Substitutions in an antibody Fv against a Bradyrhizobium cold shock domain-containing protein

The target is a cold shock domain-containing protein from Bradyrhizobium: MPKGMVKLFKEDKGFGFIKPDTGGEDIFFHVTSLLPGVTPRPGDRVTFELGVDRRTGRSRADKVMMG

The starting Fv, numbered sequentially along each chain: VH: EVQLVESGGGLVQPGGSLRLSCAASGFTLSRYLMNWVRQAPGKGLEWVGEISNIKGTVTTHYAESVKGRFTISRDDSKNSLYLQMNSLKTEDTAVYYCARIVSSPGLKYPGDSPKAPWGQGTTVTVSS VL: DIVMTQTPLSLSVTPGQPASISCKSSQSLVDYDGTNLLNWVLQKPGQSPQRLIYEASTRDSGVPDRFSGSGSGTDFTLKISRVEAEDVGVYYCMQSLDGPTFGQGTKLEIK

Folding the sequences together gives this model.
């Protein structure tokens, strides 16, 4: 499963970005993609599934979990 | 300017093959979900398939009507999208468009445009 | 597949009069954050399709404000407050929640 580090989380707007361990562009996530109990902060290590954002056609992170 | 240009259409017999090309300019094609859409003469729009780049892995999905016969691919170095059509049938006769049809402003991609470009289309005629 | 059903399939409208097109989907088009992933596309005679509206109600750049989209879930409407000659063509609704699918199209003509 892909891994990375939370780069940004704007809790008041409900989204953030993950810097993937594989490099490349930062990956968008929405708070609805966080697994229950996940409260990301910049610098946190996360594991996620990679999918497509059906609004933008860009990559997004799904099922985001700590670790 | 954001632009898509299709080519490779023509006349082919049933059972034949044809490869369509789509050259993109003004954006990096591999960053976006890209689509092929077709329109039979006098008919409406029909989605053919999509291609995305997930974790460095190319992922494709197809309409049932073309599954197993059509293959979408991409050449990132040429910023180009392709549609390989095999085992063609007369019902595949259509104008084929490449398009970026899943495209709304992202929340954090500065400079990302809500553009949804369509090419001018290339005509495929499958005639017995 | 998500089935998109448009009504009517054709309209003949006197210039200056309103027009309304209904689009129904076989399942909800609401994504995770409450956004309706419903689009309206216009194909003018002899032209490639072009998007008019995305996210059910947001007009694309350059689209006149006489076009408005509304609705949520499974029921959506495109309205043209005052039809002009340049509005002729075929209007499609299209969902983008999953592999995109289109309605049958509504042909708009001036009478």
């Amino acid at each position: 499963m892909p891994k990375g580090m939370v780069k940004l989380f704007k809790e008041d707007k409900g989204f953030g970005f993950i810097k993937p361990d594989t490099g490349g562009e930062d990956i968008f996530f929405h708070v609805t993609s966080l697994l229950p109990g996940v409260t990301p902060r910049p610098g946190d290590r996360v594991t996620f599934e990679l999918g497509v954002d059906r609004r933008t056609g860009r990559s997004r992170a799904d099922k985001v979990m700590m670790g | 300017e954001v632009q898509l240009v299709e080519s490779g259409g023509g006349l082919v017999q049933p059972g034949g093959s044809l490869r369509l090309s789509c050259a993109a300019s003004g954006f990096t094609l591999s960053r976006y979900l890209m689509n092929w859409v077709r329109q039979a003469p006098g008919k409406g729009l029909e989605w053919v398939g999509e291609i995305s780049n997930i974790k460095g892995t190319v992922t494709t999905h197809y309409a049932e009507s073309v599954k197993g016969r059509f293959t979408i691919s991409r050449d990132d170095s040429k910023n180009s999208l392709y549609l390989q059509m095999n085992s063609l049938k007369t019902e595949d006769t259509a104008v084929y468009y490449c398009a970026r049809i899943v495209s709304s402003p992202g929340l954090k991609y500065p400079g990302d445009s809500p553009k949804a470009p369509w090419g001018q289309g290339t005509t495929v005629t499958v005639s017995s | 597949d998500i089935v998109m059903t448009q009504t009517p399939l054709s309209l003949s409208v006197t210039p200056g009069q309103p027009a309304s097109i209904s689009c129904k989907s076989s399942q909800s088009l609401v994504d995770y954050d409450g956004t309706n992933l419903l689009n309206w596309v216009l194909q003018k005679p002899g032209q490639s399709p072009q998007r008019l509206i995305y996210e059910a109600s947001t007009r694309d750049s350059g689209v006149p404000d006489r076009f408005s989209g509304s609705g949520s879930g499974t029921d959506f409407t495109l309205k043209i407050s005052r039809v002009e000659a340049e509005d002729v063509g075929v209007y499609y609704c299209m969902q983008s929640l999953d592999g995109p699918t289109f309605g049958q199209g509504t042909k708009l003509e001036i009478k």

All structures and binding outcomes here are computed predictions, and none comes from an experiment.

1. The first step changes VH tyrosine 32 to histidine and VH valine 102 to glycine. The tyrosine lies against target Arg58 and hydrogen-bonds to it, while the valine touches target Arg54. Predicted affinity is essentially unchanged, so the starting design remains the template. Histidine keeps the contact without the hydrogen bond, and glycine only grazes the target. New hydrogen bonds elsewhere, including one from VL Tyr32 to target Asp53, may offset the losses.

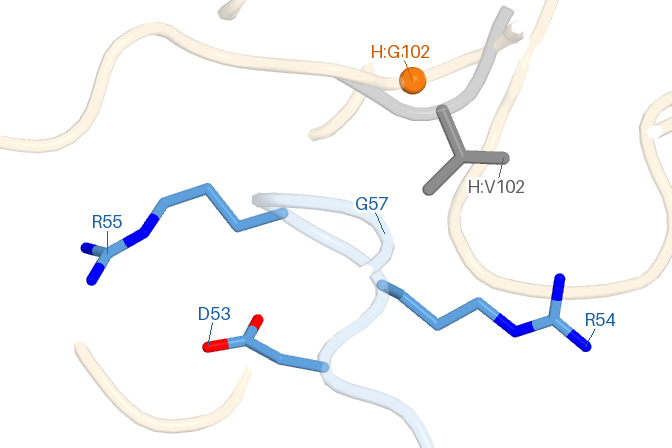
VH valine 102 to glycine, with the old residue gray, the new one orange, and target Asp53, Arg54, Arg55 and Gly57 blue. Each close-up shows one of several predicted models, with close polar atoms joined by dashes; a bond that most other predictions lack is treated as absent in the text.

2. VH serine 103 to arginine replaces a residue that just brushes target Arg55 and Thr56. The modelled interaction gets weaker, and serine stays. The arginine cannot be placed reliably, but a long, positive side chain plausibly suits this arginine-rich target loop poorly.

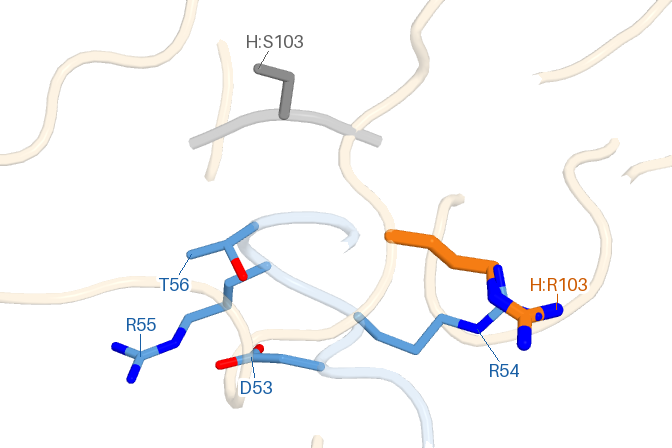
VH serine 103 to arginine, overlaid on the template's pose beside target Asp53, Arg54, Arg55 and Thr56.

3. VH glycine 106 to tyrosine adds a ring where there is only marginal contact with target Thr56. Predicted affinity increases, and this variant becomes the template. The tyrosine rests against target Phe15, Phe28, Arg55 and Thr56. Covering the target's aromatic surface probably outweighs the loss of a hydrogen bond from VH Ser104.

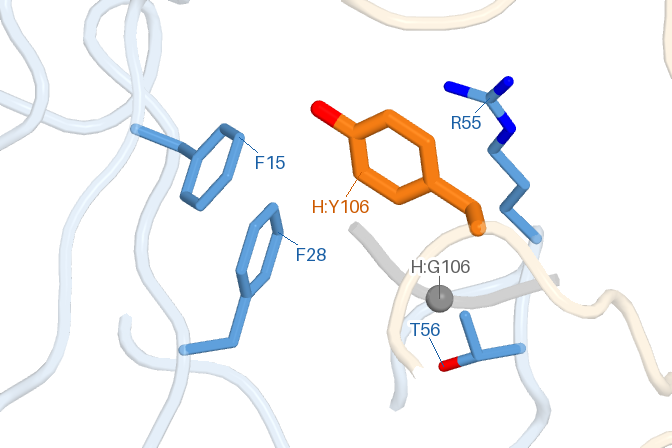
VH glycine 106 to tyrosine, with target Phe15, Phe28, Arg55 and Thr56.

4. This step pairs VH arginine 31 to leucine with VL tyrosine 32 to isoleucine. The arginine forms a salt bridge with target Glu25 and contacts Arg58; in this template, the tyrosine touches target His30 and Arg60 and hydrogen-bonds to Asp53. Together they are expected to hurt, and neither is kept. No dependable structure emerges, though neither aliphatic side chain could reproduce those polar interactions.

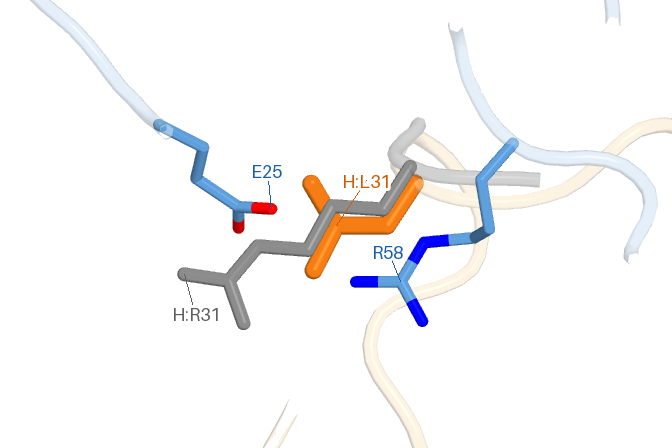
VH arginine 31 to leucine, near target Glu25 and Arg58.

5. VH serine 103 to glycine removes a side chain at the fringe of target Arg55 and Thr56. The variant is predicted to bind more weakly and is set aside. Glycine makes a main-chain hydrogen bond with target Arg55, but VH Val102 and VL Leu37 lose contacts along the same stretch, which may cost more than the bond returns.

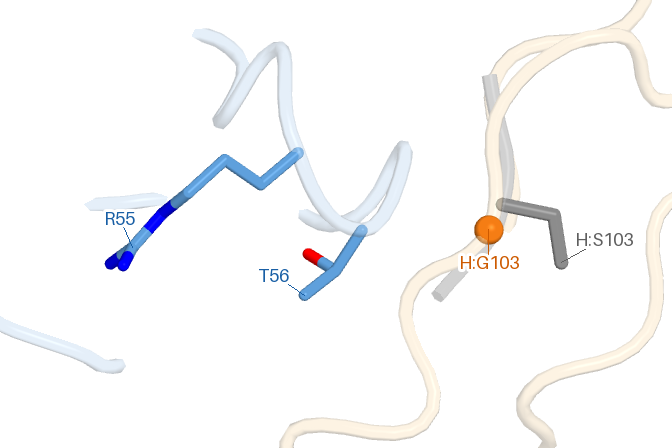
VH serine 103 to glycine, beside target Arg55 and Thr56.

6. VL glycine 99 to glutamate puts an acid at a position that scarcely reaches target Arg54. Predicted affinity decreases, so the template stands. Despite its complementary charge, glutamate forms no salt bridge. Contacts lost at VH Ile54, Val102 and Leu107 suggest an indirect disturbance of the fit.

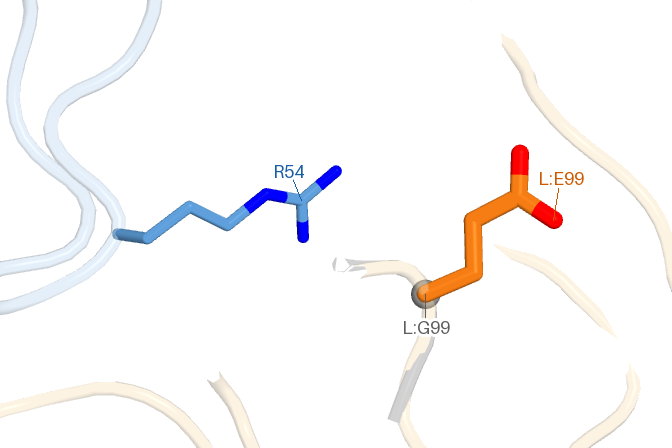
VL glycine 99 to glutamate, with target Arg54.

7. VH leucine 33 to valine alters a residue that sits against target Val52 and Gly57 and shares a backbone hydrogen bond with the latter. The modelled interaction gets much weaker, and leucine is retained. The variant's geometry is uncertain, but the shorter, beta-branched valine may fall short of target Val52 or crowd the backbone pairing.

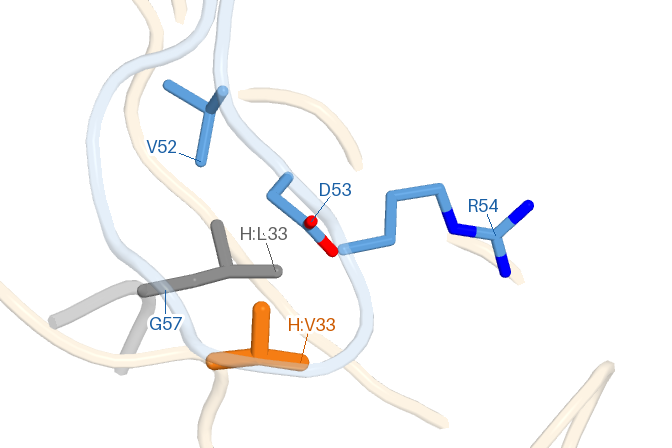
VH leucine 33 to valine, with target Val52, Asp53, Arg54 and Gly57.

8. VL tyrosine 32 to glutamate comes with VL serine 96 to glutamate. The tyrosine engages target His30, Asp53 and Arg60, whereas the serine hardly meets target Arg54. The pair is expected to hurt and is dropped. Without a trustworthy structure the cause is unclear, although an acid at VL position 32 could be repelled by target Asp53.

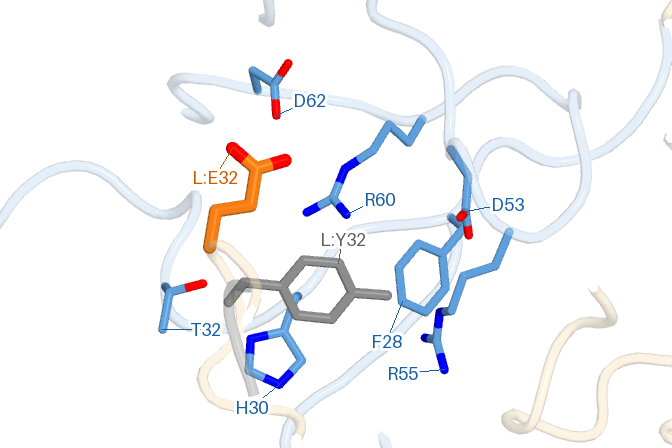
VL tyrosine 32 to glutamate, among target residues including His30, Asp53, Arg55 and Arg60.

9. Next come VH tyrosine 32 to aspartate and VH tyrosine 106 to glutamate. The first tyrosine hydrogen-bonds to target Arg58, and the second covers target Phe15, Phe28, Arg55 and Thr56. Predicted affinity decreases sharply, leaving the template as it is. The new contacts are unresolved. Exchanging two rings for acids probably sacrifices packing, but their separate effects are unknown.

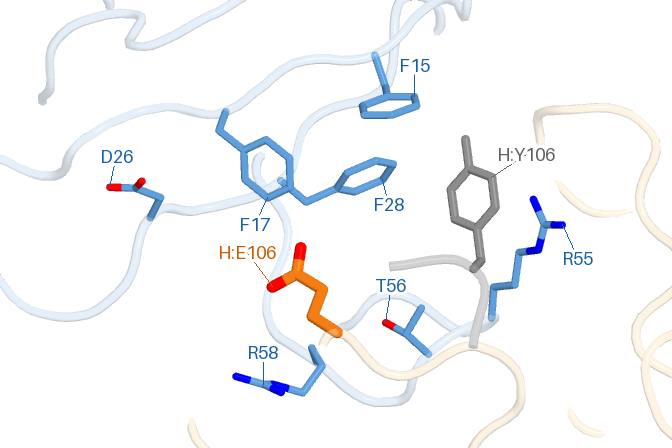
VH tyrosine 106 to glutamate, overlaid on the template's pose near target Phe15, Phe28, Arg55 and Thr56.

10. VH tyrosine 106 to lysine changes only the ring lying on target Phe15, Phe28, Arg55 and Thr56. This variant is predicted to bind more weakly, so tyrosine stays. Lysine has no reliable placement; a flexible, charged chain presumably matches the target's phenylalanines less well than a flat ring does.

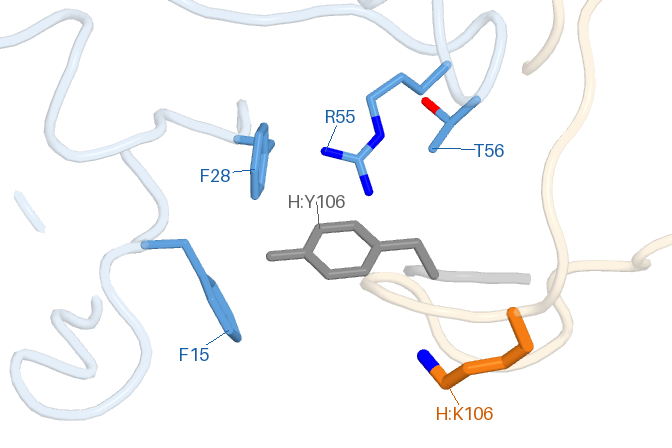
VH tyrosine 106 to lysine, with target Phe15, Phe28, Arg55 and Thr56.

11. VH arginine 31 to asparagine shortens and neutralizes the residue that pairs with target Glu25 and leans on Arg58. The modelled interaction gets weaker, and arginine remains. The structure is uncertain, but losing the salt bridge would fit both this result and step 4.

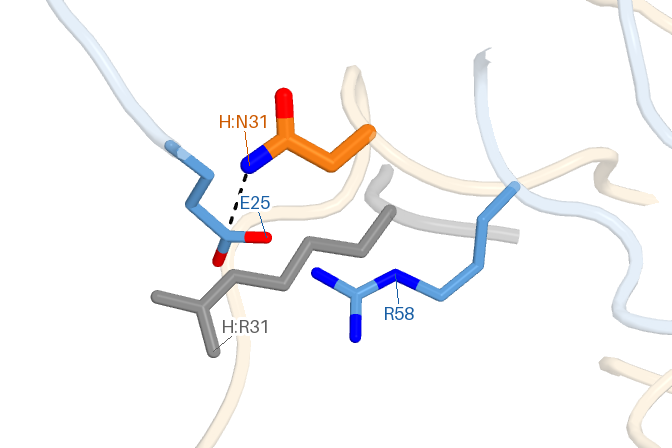
VH arginine 31 to asparagine, near target Glu25 and Arg58.

12. VL tyrosine 32 to leucine accompanies VL leucine 37 to proline. The tyrosine contacts target His30, Asp53 and Arg60, and VL Leu37 lies along target Arg54 and Arg55. Predicted affinity decreases greatly, and both substitutions are discarded. No clear binding arrangement is available to explain this. Proline may distort the VL loop, though its effect is not isolated.

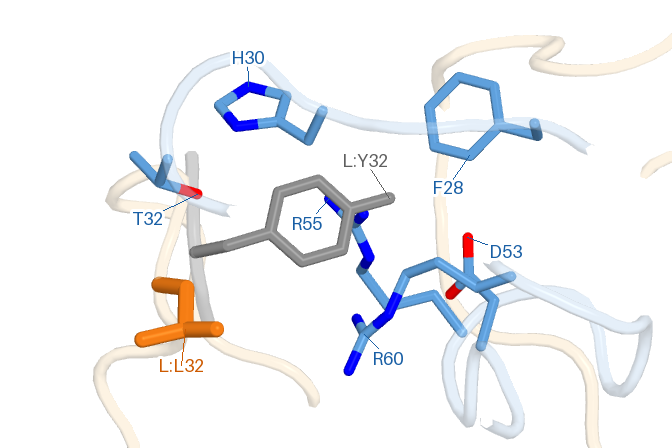
VL tyrosine 32 to leucine, among target residues including His30, Thr32, Asp53 and Arg60.

13. This step combines VH proline 110 to tryptophan with VL tyrosine 32 to proline. VH Pro110 has no consistent target contact, while the tyrosine meets target His30, Asp53 and Arg60. The variant is predicted to bind much more tightly and becomes the template. Tryptophan nestles against target Phe17, Glu25, Phe28 and Arg58 and hydrogen-bonds to the Asp26 backbone. VL Pro32 only skims target Thr32, but VL Asp33 gains a hydrogen bond to that threonine. VH Ser103 now pairs with the backbone of target Arg55, while VH Leu33 loses touch with target Val52. The broad indole contact is a plausible source of the gain, but neither substitution is tested alone.

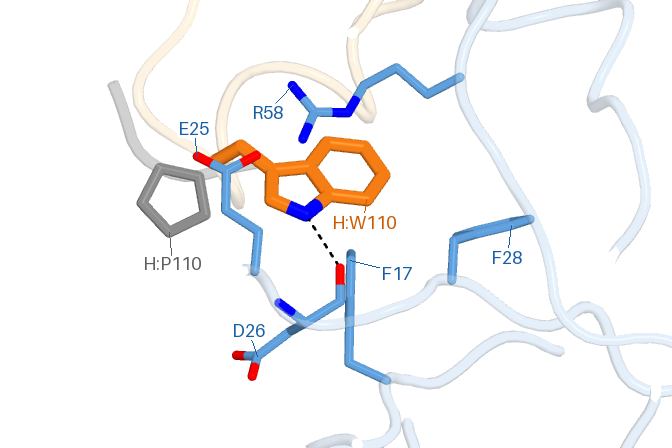
VH proline 110 to tryptophan, with the previous binder overlaid on the new pose beside target Phe17, Glu25, Asp26, Phe28 and Arg58.

14. VH serine 103 to glycine returns, now with the serine already sharing a backbone hydrogen bond with target Arg55. Here the substitution is expected to help, and it enters the template. Glycine preserves that bond, and VH Tyr109 gives up target Phe15 to touch and hydrogen-bond with Asp26. The contrast with step 5 suggests that glycine's flexibility pays off only in the setting created by step 13.

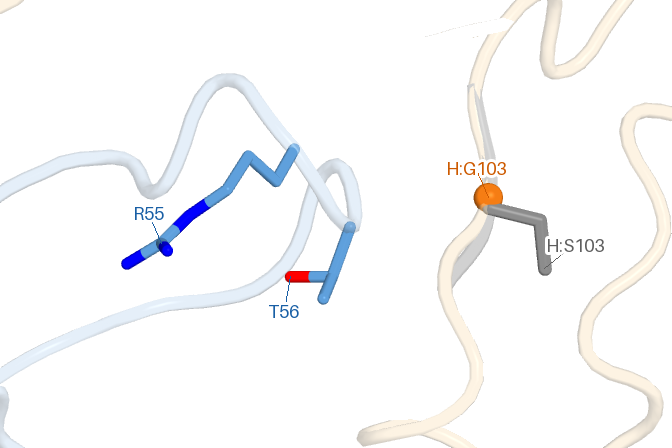
VH serine 103 to glycine, with target Arg55 and Thr56.

15. VH tyrosine 32 to arginine is paired with VH isoleucine 54 to alanine. The tyrosine hydrogen-bonds to target Arg58, and the isoleucine touches target Val52 and Ser59. Predicted affinity stays about level, and the template is kept. Arginine still contacts target Arg58, but loses the hydrogen bond and brings like charges together. Alanine retains both contacts and adds a backbone hydrogen bond to target Ser59. That bond, along with VH Arg31 no longer crowding target Arg58, may compensate.

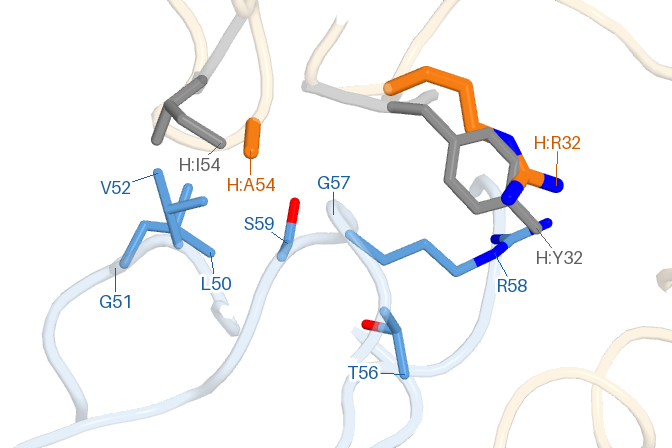
VH isoleucine 54 to alanine and VH tyrosine 32 to arginine, near target Val52, Gly57, Arg58 and Ser59.

The best design is the template from step 14, which carries VH Gly103, Tyr106 and Trp110 with VL Pro32 and is predicted to bind far more tightly than the start: VH: EVQLVESGGGLVQPGGSLRLSCAASGFTLSRYLMNWVRQAPGKGLEWVGEISNIKGTVTTHYAESVKGRFTISRDDSKNSLYLQMNSLKTEDTAVYYCARIVGSPYLKYWGDSPKAPWGQGTTVTVSS VL: DIVMTQTPLSLSVTPGQPASISCKSSQSLVDPDGTNLLNWVLQKPGQSPQRLIYEASTRDSGVPDRFSGSGSGTDFTLKISRVEAEDVGVYYCMQSLDGPTFGQGTKLEIK

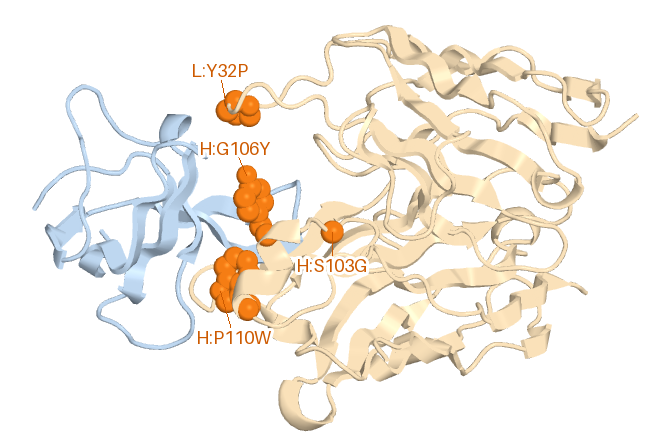
The whole complex, with the target pale blue, the binder pale orange, and side chains that differ from the start as orange spheres.

The predictions favor aromatic side chains over the target's Phe15, Phe17 and Phe28, supplied by VH Tyr106, Tyr109 and Trp110. Of these, only VH Tyr106 is supported by single substitutions. Around that patch, the modelled interface uses matched charges: VH Arg31 with target Glu25, VH Glu50 with target Arg54, VH Asp112 with target Arg58, and VL Asp33 with target Arg55 and Arg60. The predictions also favor leucine at VH position 33, against target Gly57, and a small residue at VH position 103, with glycine preferred once VH Trp110 and VL Pro32 are present.

They disfavor charged replacements for VH Tyr106, arginine at VH position 103, valine at VH position 33, and neutral replacements for VH Arg31. Proline at VL position 37 is suspect, though seen only in a pair. Nearby target arginines are not enough reason to add an acid, since every variant that adds one is predicted to bind more weakly.